Interviewer: The binder covers a glycine-rich loop, a neighbouring loop and short helix, and a stretch toward the C-terminus of an acetyltransferase from Nocardioides.

The target sequence is: MSQQMIAKQRLALVGGGGFGREILDIVDAINAVAPSRAHIEVVGVFDDGQPDRKLLASYDVEHAGTVSDLLDLPDEVSVVVGVAHPYTRSRLVKAVGHRARLTLVHPTATVGRAVRIGRGAVVCSHVSIANHVVIGDDTQIGANSTIGHDCRVGSCVTISPLVAVSGNISLGNGSFLGTGASFKQGLVIGANAVVGSGAAVTQDVEPDTTVVGVPAKPLP

The starting design, an 88-residue minibinder, is: MSLEEKIIEFLKLMQEIPGENQQMAEYLAEEVEFMKGDLEAIEHRYKQARAMLVSEIQQHGGEGTPKVKRQQELLKEIKEAIEEEKKK

Structure prediction before any mutation:
């Protein structure tokens, strides 16, 4: 731990697409309610492709290079991986090594008692997280989603917008929950499971299984 | 076309279908460069694309339309190419 506390947080963003820009919106929202000494400064966007430079410029940020170029930044610059696909994000987290990953929680999110949120996690606007929930590292929770009491959410999970996760649910590492999916209380969703948009999940989902529909059923 | 290009075409067609998958398809299309040359990442993306299409058809129909037929062809081609690469 540094002997000197640094009030200003510097952040590198991996991913300059639409979700990356949503993270920039979260940073703007955080800064709007924080004193200036606690503001987050985005030092650049790192993307292996060609993000829209005009859109990034509207946030006063630039495409600063590829993911490998990020490794040349000073050690005190934190990172967040703004990539929605769970597996791709997990590989990028490994690529950035031991660099500190910043947890981002939108100011409009509500967080219950005894909640723990992992490093590099992103909690979007209007998310509701009930009491005694554990959220793993680098998990992303999309806008307007709800996480019921006592849930254990793994690492590198992607929860799309408008998802209703009922109480006492376990979500395995790397799982993907599609927009508008809903879950019965007390379920176990296995690692790397894919839940289709709008699915109504009423039974446990095995690891590496894709389920869709109402009620949700495995795809062959 | 490469596996990556087939996935991009699939996702662009998905973006043209109004619905729950439109925004996520946009994100995933923008993220394709990160999976280039990574067969495991490509396979995970294929599973997600398949789920998106099946969910869209179940909710909104359109199975016989040219766009959905092209998407179904792309998924089949991607699956076959993944299986062929695994034999190496």
């Amino acid at each position: 731990m540094s002997q000197q506390m640094i009030a200003k947080q510097r952040l590198a963003l991996v991913g300059g697409g639409g979700f990356g820009r949503e993270i920039l919106d979260i940073v703007d929202a955080i800064n709007a309610v924080a004193p200036s000494r606690a503001h987050i400064e985005v030092v650049g966007v790192f993307d292996d492709g060609q993000p829209d430079r005009k859109l990034l410029a509207s946030y006063d940020v630039e495409h600063a290079g590829t993911v490998s170029d990020l490794l040349d930044l000073p050690d005190e610059v934190s990172v967040v991986v703004g990539v929605a696909h769970p597996y791709t994000r997990s590989r990028l987290v490994k690529a950035v090594g031991h660099r500190a990953r910043l947890t981002l929680v939108h100011p409009t999110a509500t967080v219950g008692r005894a909640v723990r949120i992992g490093r590099g996690a992103v909690v979007c606007s209007h998310v509701s997280i009930a009491n005694h929930v554990v959220i793993g590292d680098d998990t992303q929770i999309g806008a307007n989603s709800t996480i019921g009491h006592d849930c254990r959410v793994g690492s590198c999970v992607t929860i799309s917008p408008l998802v209703a996760v009922s109480g006492n649910i376990s979500l395995g590492n790397g799982s993907f929950l599609g927009t508008g999916a809903s879950f019965k209380q007390g379920l176990v969703i296995g690692a790397n499971a894919v839940v289709g948009s709008g699915a109504a999940v009423t039974q446990d989902v095995e690891p590496d299984t894709t389920v869709v529909g109402v009620p949700a059923k495995p795809l062959p | 076309m490469s596996l990556e290009e087939k996935i991009i075409e699939f996702l662009k067609l998905m973006q043209e279908i109004p619905g729950e998958n439109q925004q996520m398809a946009e994100y995933l299309a923008e993220e394709v460069e990160f999976m280039k040359g990574d067969l495991e990442a490509i396979e995970h993306r294929y599973k997600q694309a398949r789920a998106m299409l099946v969910s869209e058809i179940q909710q909104h129909g359109g199975e016989g339309t040219p766009k959905v037929k092209r998407q179904q062809e792309l998924l089949k081609e991607i699956k076959e190419a993944i299986e062929e690469e695994k034999k190496k």

How do the two meet?

Designer: The binder's second helix runs along the glycine-rich loop and past target Ala84 and His85. Its third helix reaches from target Tyr87 to Leu219. All the structures and shifts in binding we discuss come from computation, with none measured experimentally.

Interviewer: What does Tyr27Met, in the second helix, do?

Designer: Computed binding goes down sharply, so the start remains the current lead. Binder Tyr27 rests against target Gly18, Phe19 and Ala84 and hydrogen-bonds to Glu22. Methionine has neither the flat ring nor the hydroxyl, which may explain the drop, but the variant cannot be placed reliably, so its contacts are unknown.

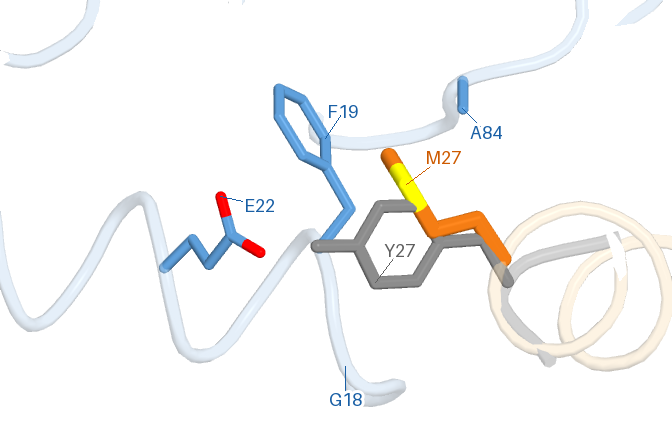
Tyr27Met laid onto the earlier design's pose, with the old side chain gray, the new one orange and target Gly18, Phe19, Glu22 and Ala84 blue. Each close-up shows one of several predicted models, with close polar atoms joined by dashes; some don't hold up in repeat predictions, and the text doesn't count them.

Interviewer: And Glu30Asp, a turn along that helix?

Designer: It ranks far better and becomes the current lead. Both acids lie against target Gly17 and hydrogen-bond to the backbone of Gly18, and binder Tyr27 now also presses against target Glu22. Backbone amides in a glycine-rich loop generally suit a carboxylate, but such similar contacts don't explain so large a gain.

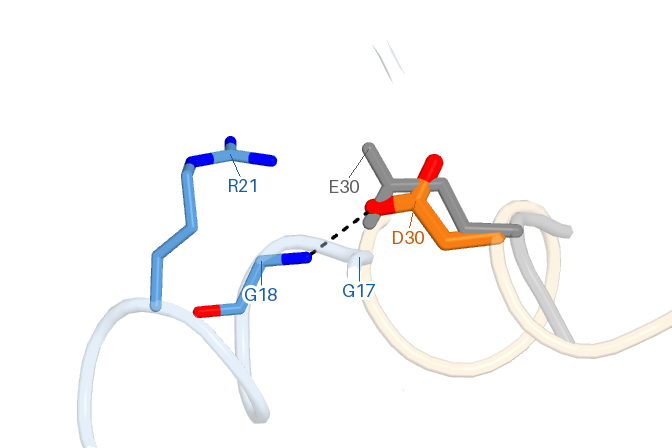
Glu30Asp with target Gly17, Gly18 and Arg21.

Interviewer: How about Glu20Gln, in the loop before the second helix?

Designer: That swap underperforms in silico and is dropped. Binder Glu20 touches target Thr179, whereas glutamine finds no lasting partner. The two are nearly the same size, so the charge or hydrogen-bonding pattern may help position this loop.

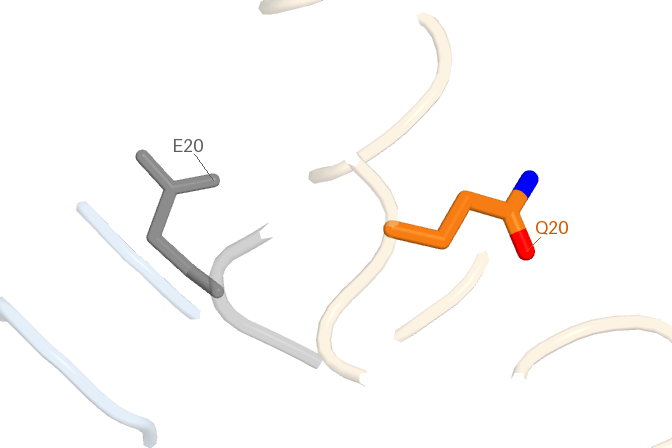
Glu20Gln, with the old binder laid onto the new pose and no target residue near enough to draw.

Interviewer: What happens with Arg45Leu, in the third helix?

Designer: Computed binding goes up, and Leu45 joins Asp30 in the current lead. The arginine lies against target His85 and hydrogen-bonds to Thr88. Leucine gives up that bond, stays against His85 and adds a hydrogen bond to it from its own backbone. Binder Met35 also settles onto target His85 and Thr88, and binder Gln48 reaches target Val194. A compact, nonpolar side chain plausibly lets both helices fit more closely here.

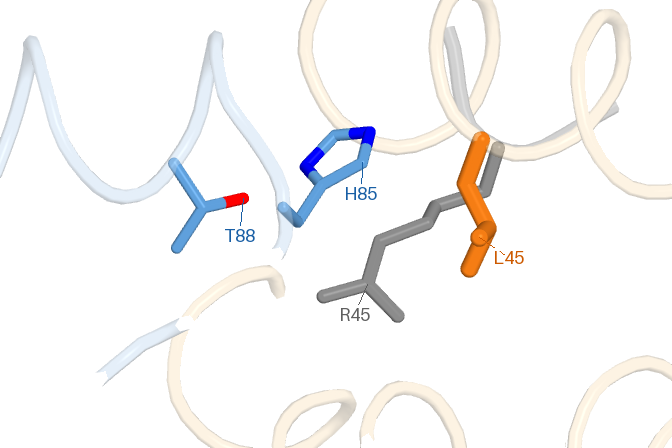
Arg45Leu with target His85 and Thr88.

Interviewer: Back in the second helix, how does Glu31Tyr fare?

Designer: It ranks far worse, so Glu31 stays. The glutamate fits against target Val83 and Ala84 and hydrogen-bonds to the backbone of Ala84 and His85. Tyrosine still touches Val83 but lies by target Gly15 and bonds to the backbone of Gly16 and Gly17 instead. Binder Val54 gains contact with target Val212, while binder Glu33 loses target Asp48 and Gly49, and binder Phe34 loses target Val14. The ring seems to unsettle its neighbours, and its new bonds apparently cannot replace the old ones.

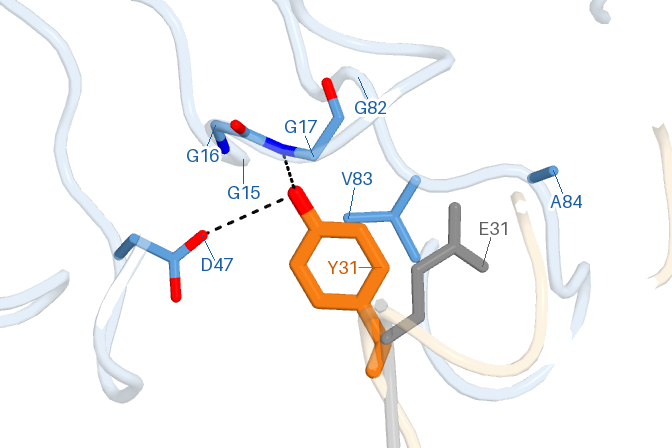
Glu31Tyr with target Gly15, Gly16, Gly17, Val83 and Ala84.

Interviewer: What about Leu39Ile, at the start of the third helix?

Designer: The ranking hardly moves, and the current lead stands. Neither isomer keeps hold of the target. Elsewhere, binder Val54 picks up target Val212, and binder Gln23 loses a hydrogen bond to target Glu22, with no evident net effect.

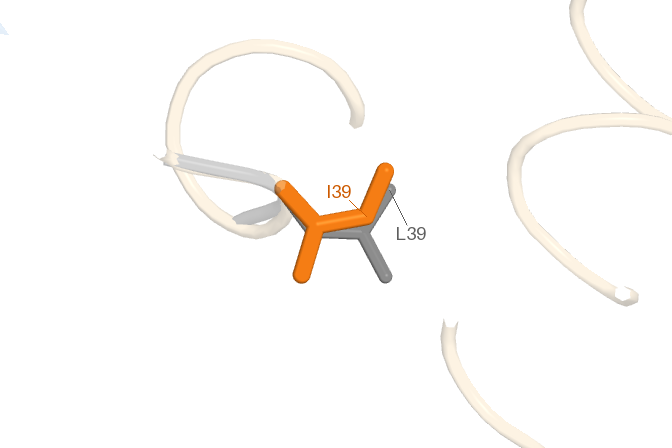
Leu39Ile, with no target residue close enough to show.

Interviewer: And Lys47Leu, further along that helix?

Designer: Computed binding holds level, so the swap isn't kept. Binder Lys47 only grazes target Val194, Asp208 and Thr210, and leucine just brushes Val194 and Thr210. It probably buries too little surface for its hydrophobicity to count.

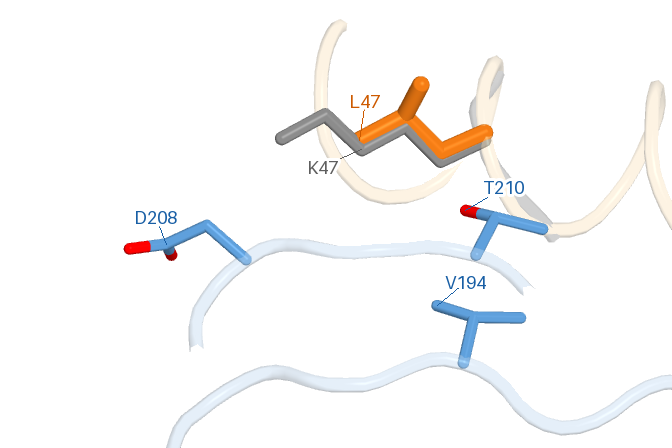
Lys47Leu with target Val194, Asp208 and Thr210.

Interviewer: The next step is Glu33Val, in the second helix. What is the result?

Designer: It roughly ties with the current lead, which keeps Glu33. Both side chains lean on target Asp48 and Gly49. Removing an acid beside an aspartate might be expected to relieve repulsion, but no benefit shows, suggesting that this contact depends little on charge.

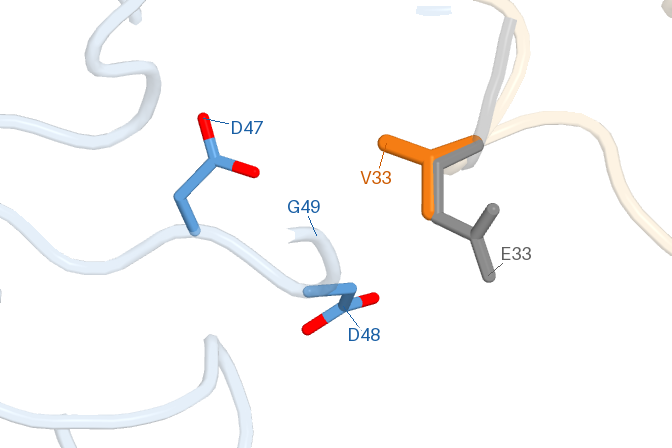
Glu33Val with target Asp47, Asp48 and Gly49.

Interviewer: What does Lys47Tyr do?

Designer: It performs about the same in silico, and lysine stays. Like leucine, tyrosine skims target Val194 and Thr210 and lacks lysine's faint contact with Asp208. Even a large ring seems to find little to grip from here.

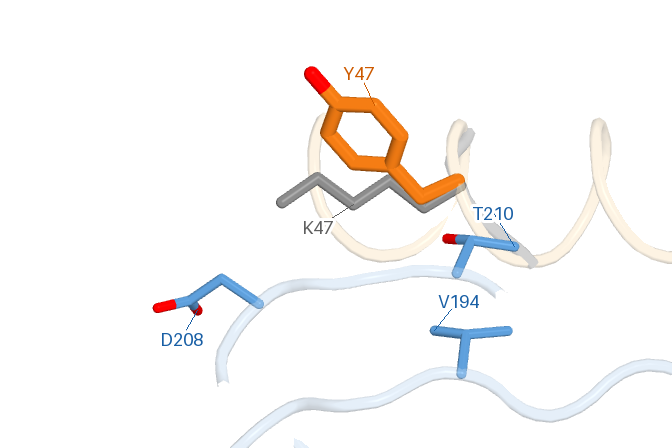
Lys47Tyr with target Val194, Asp208 and Thr210.

Interviewer: How does Arg50Leu, also in the third helix, compare?

Designer: There is no real change in rank, so it isn't carried forward. Binder Arg50 lies along target Leu219 and hydrogen-bonds to the backbone of Pro220. Leucine keeps the Leu219 contact without the bond, which suggests that bond is worth little.

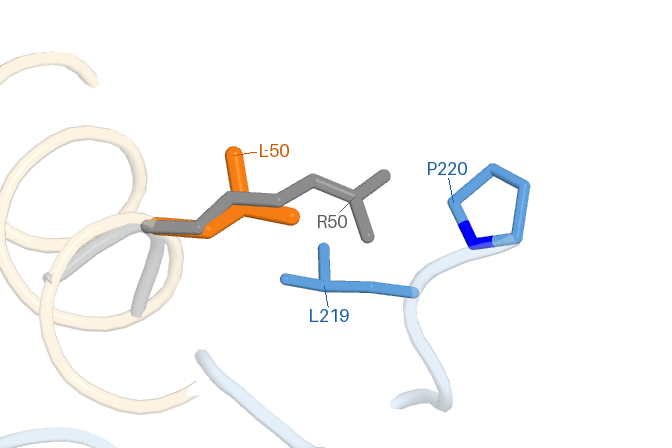
Arg50Leu with target Leu219 and Pro220.

Interviewer: And reversing the charge, with Arg50Glu?

Designer: Computed binding is essentially unchanged, and Arg50 remains. Glutamate also meets target Leu219 and loses the bond to Pro220. Positive, neutral and negative side chains rank alike, so charge appears unimportant here.

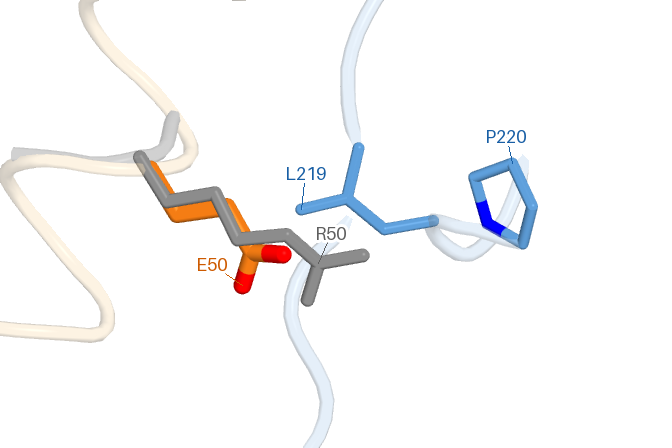
Arg50Glu with target Leu219 and Pro220.

Interviewer: What about Phe34Arg, near the end of the second helix?

Designer: It underperforms in silico, so Phe34 is retained. The ring sits in a pocket lined by target Val14, Gly15, Asp47, Asp48, Val67, Val83, Thr88 and Leu92. Arginine forms a salt bridge with Asp47 and touches Thr88 but gives up the rest. Binder Glu33 also loses target Asp48, binder Met35 loses target Thr88, and binder Leu45 loses its backbone bond to target His85. The ion pair apparently cannot repay the loss of a well-filled, largely nonpolar pocket.

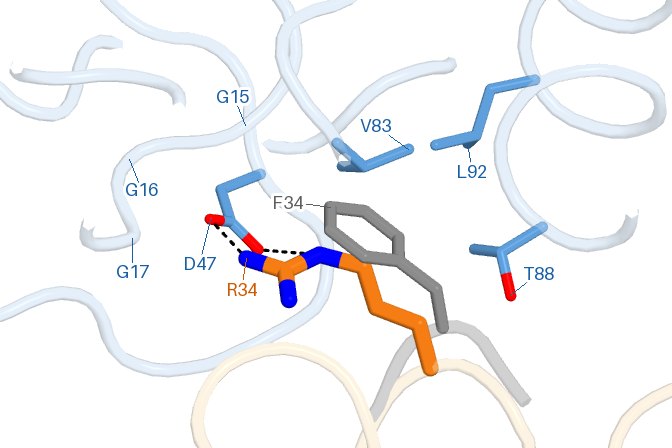
Phe34Arg with target Gly15, Asp47, Val83, Thr88 and Leu92.

Interviewer: Earlier in that helix, how does Met24Tyr do?

Designer: It ranks about even, leaving the current lead in place. Either residue rests on target Ala84 and Phe176, so there seems to be room for a ring. Tyrosine adds no partners, though, and some binder contacts lapse: Gln23 with target Glu22, Met35 with target Thr88, and the packing of Leu45 against target His85.

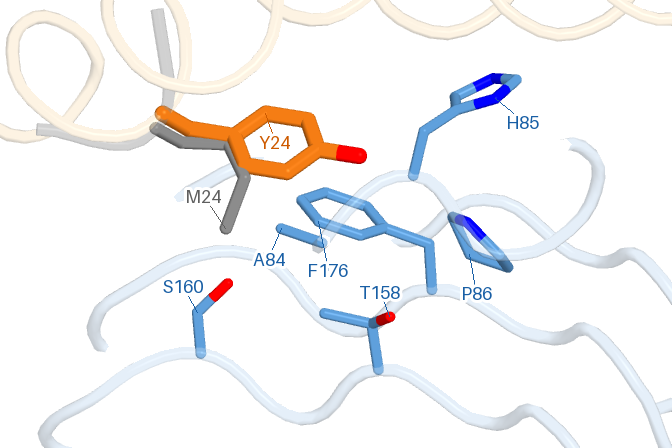
Met24Tyr with target Ala84, His85, Ser160 and Phe176.

Interviewer: What comes of Gln48Ile, in the third helix?

Designer: It outperforms the current lead in silico and replaces it, with Asp30 and Leu45 carried along. Glutamine hydrogen-bonds to target His85 and touches Phe176 and Val194. Isoleucine loses the bond but keeps both nonpolar partners, which probably favor a branched hydrocarbon over an amide that must shed water. Binder Glu20 also gains contact with target Ser197, binder Met24 with target Ser160, and binder Val54 with target Val212, hinting at a snugger fit nearby.

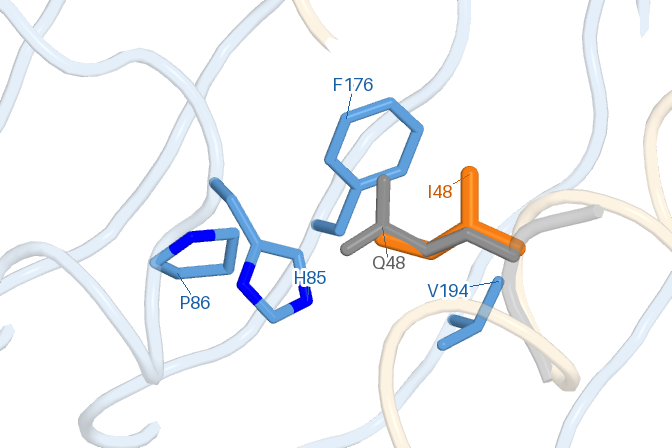
Gln48Ile with target His85, Pro86, Phe176 and Val194.

Interviewer: Asp30Glu restores the starting residue. What happens?

Designer: Computed binding stays about where it is, and Asp30 is kept. Both acids again touch target Gly17 and bond to the Gly18 backbone, though binder Met24 loses target Ser160. The large advantage of aspartate in the starting design doesn't reappear. It may depend on the rest of the interface, but the contacts don't show how.

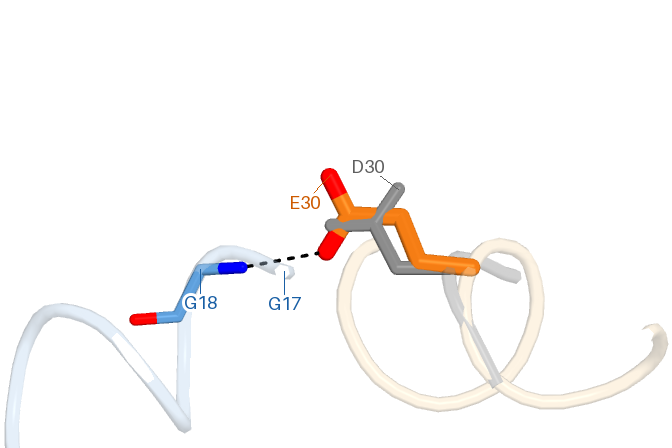
Asp30Glu with target Gly17 and Gly18.

Interviewer: How does Arg50Glu fare with binder Ile48 in place?

Designer: It ranks much like the current lead and isn't adopted. As before, contact with target Leu219 survives while the bond to the Pro220 backbone goes, so that bond looks dispensable in this setting too.

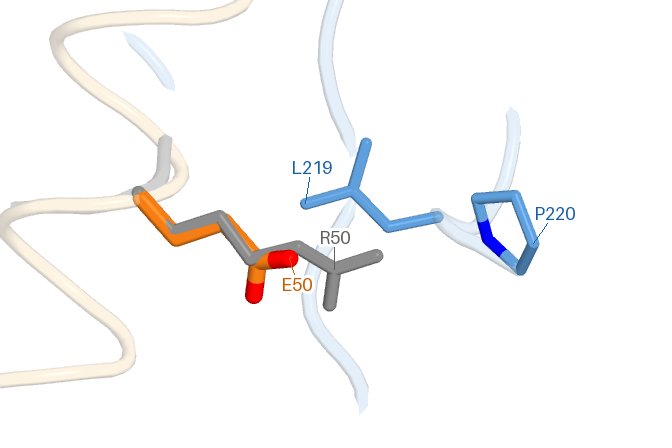
Arg50Glu beside target Leu219 and Pro220.

Interviewer: And Arg50Val?

Designer: This step makes no appreciable difference in silico, so arginine stays. The short valine loses the bond to target Pro220 and scarcely reaches Leu219. Even the packing at this position seems to contribute little.

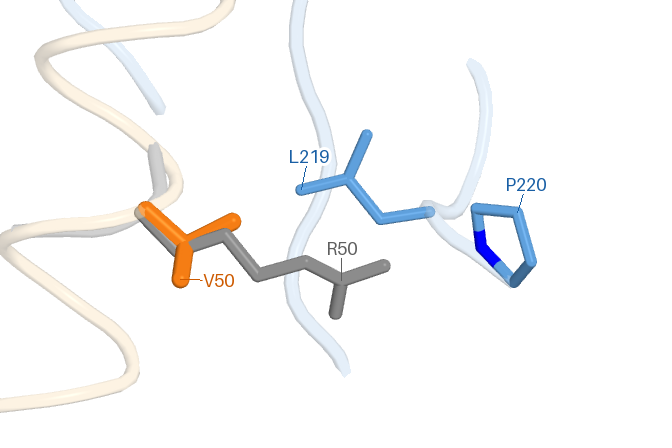
Arg50Val with target Leu219 and Pro220.

Interviewer: Which design ranks best overall?

Designer: The one carrying Glu30Asp, Arg45Leu and Gln48Ile. It ranks far better than the start, and its interface is predicted with confidence.

Its sequence is: MSLEEKIIEFLKLMQEIPGENQQMAEYLADEVEFMKGDLEAIEHLYKIARAMLVSEIQQHGGEGTPKVKRQQELLKEIKEAIEEEKKK

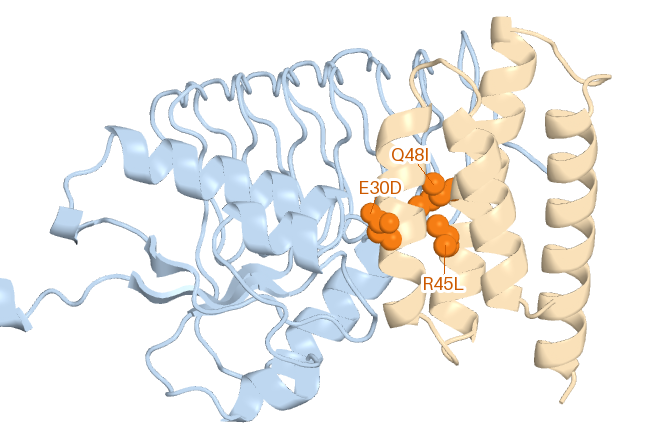
The whole final complex, with the target pale blue, the binder pale orange and the side chains changed by Glu30Asp, Arg45Leu and Gln48Ile as orange spheres.

Interviewer: So what does this target want from a binder?

Designer: On the binder's second helix, the predictions favor Tyr27 against target Gly18, Phe19 and Glu22, Glu31 bonded to the backbone of target Ala84 and His85, and Phe34 in the pocket by target Val83 and Leu92. Glu20 is preferred in the preceding binder loop. Each of those preferences rests on a single alternative. At binder position 30, aspartate is the safer of the two acids for the glycine-rich loop, though its advantage shows only in the starting design.

On the third helix, they favor compact hydrophobic side chains, Leu45 at target His85 and Ile48 at target Phe176 and Val194, even at the cost of side-chain hydrogen bonds. Binder positions 24, 33, 39, 47 and 50 tolerate the swaps tried without benefiting. To preserve predicted binding, avoid trading the binder's rings at 27 and 34 for flexible chains, putting a bulky ring at 31, or turning the acid at 20 into an amide.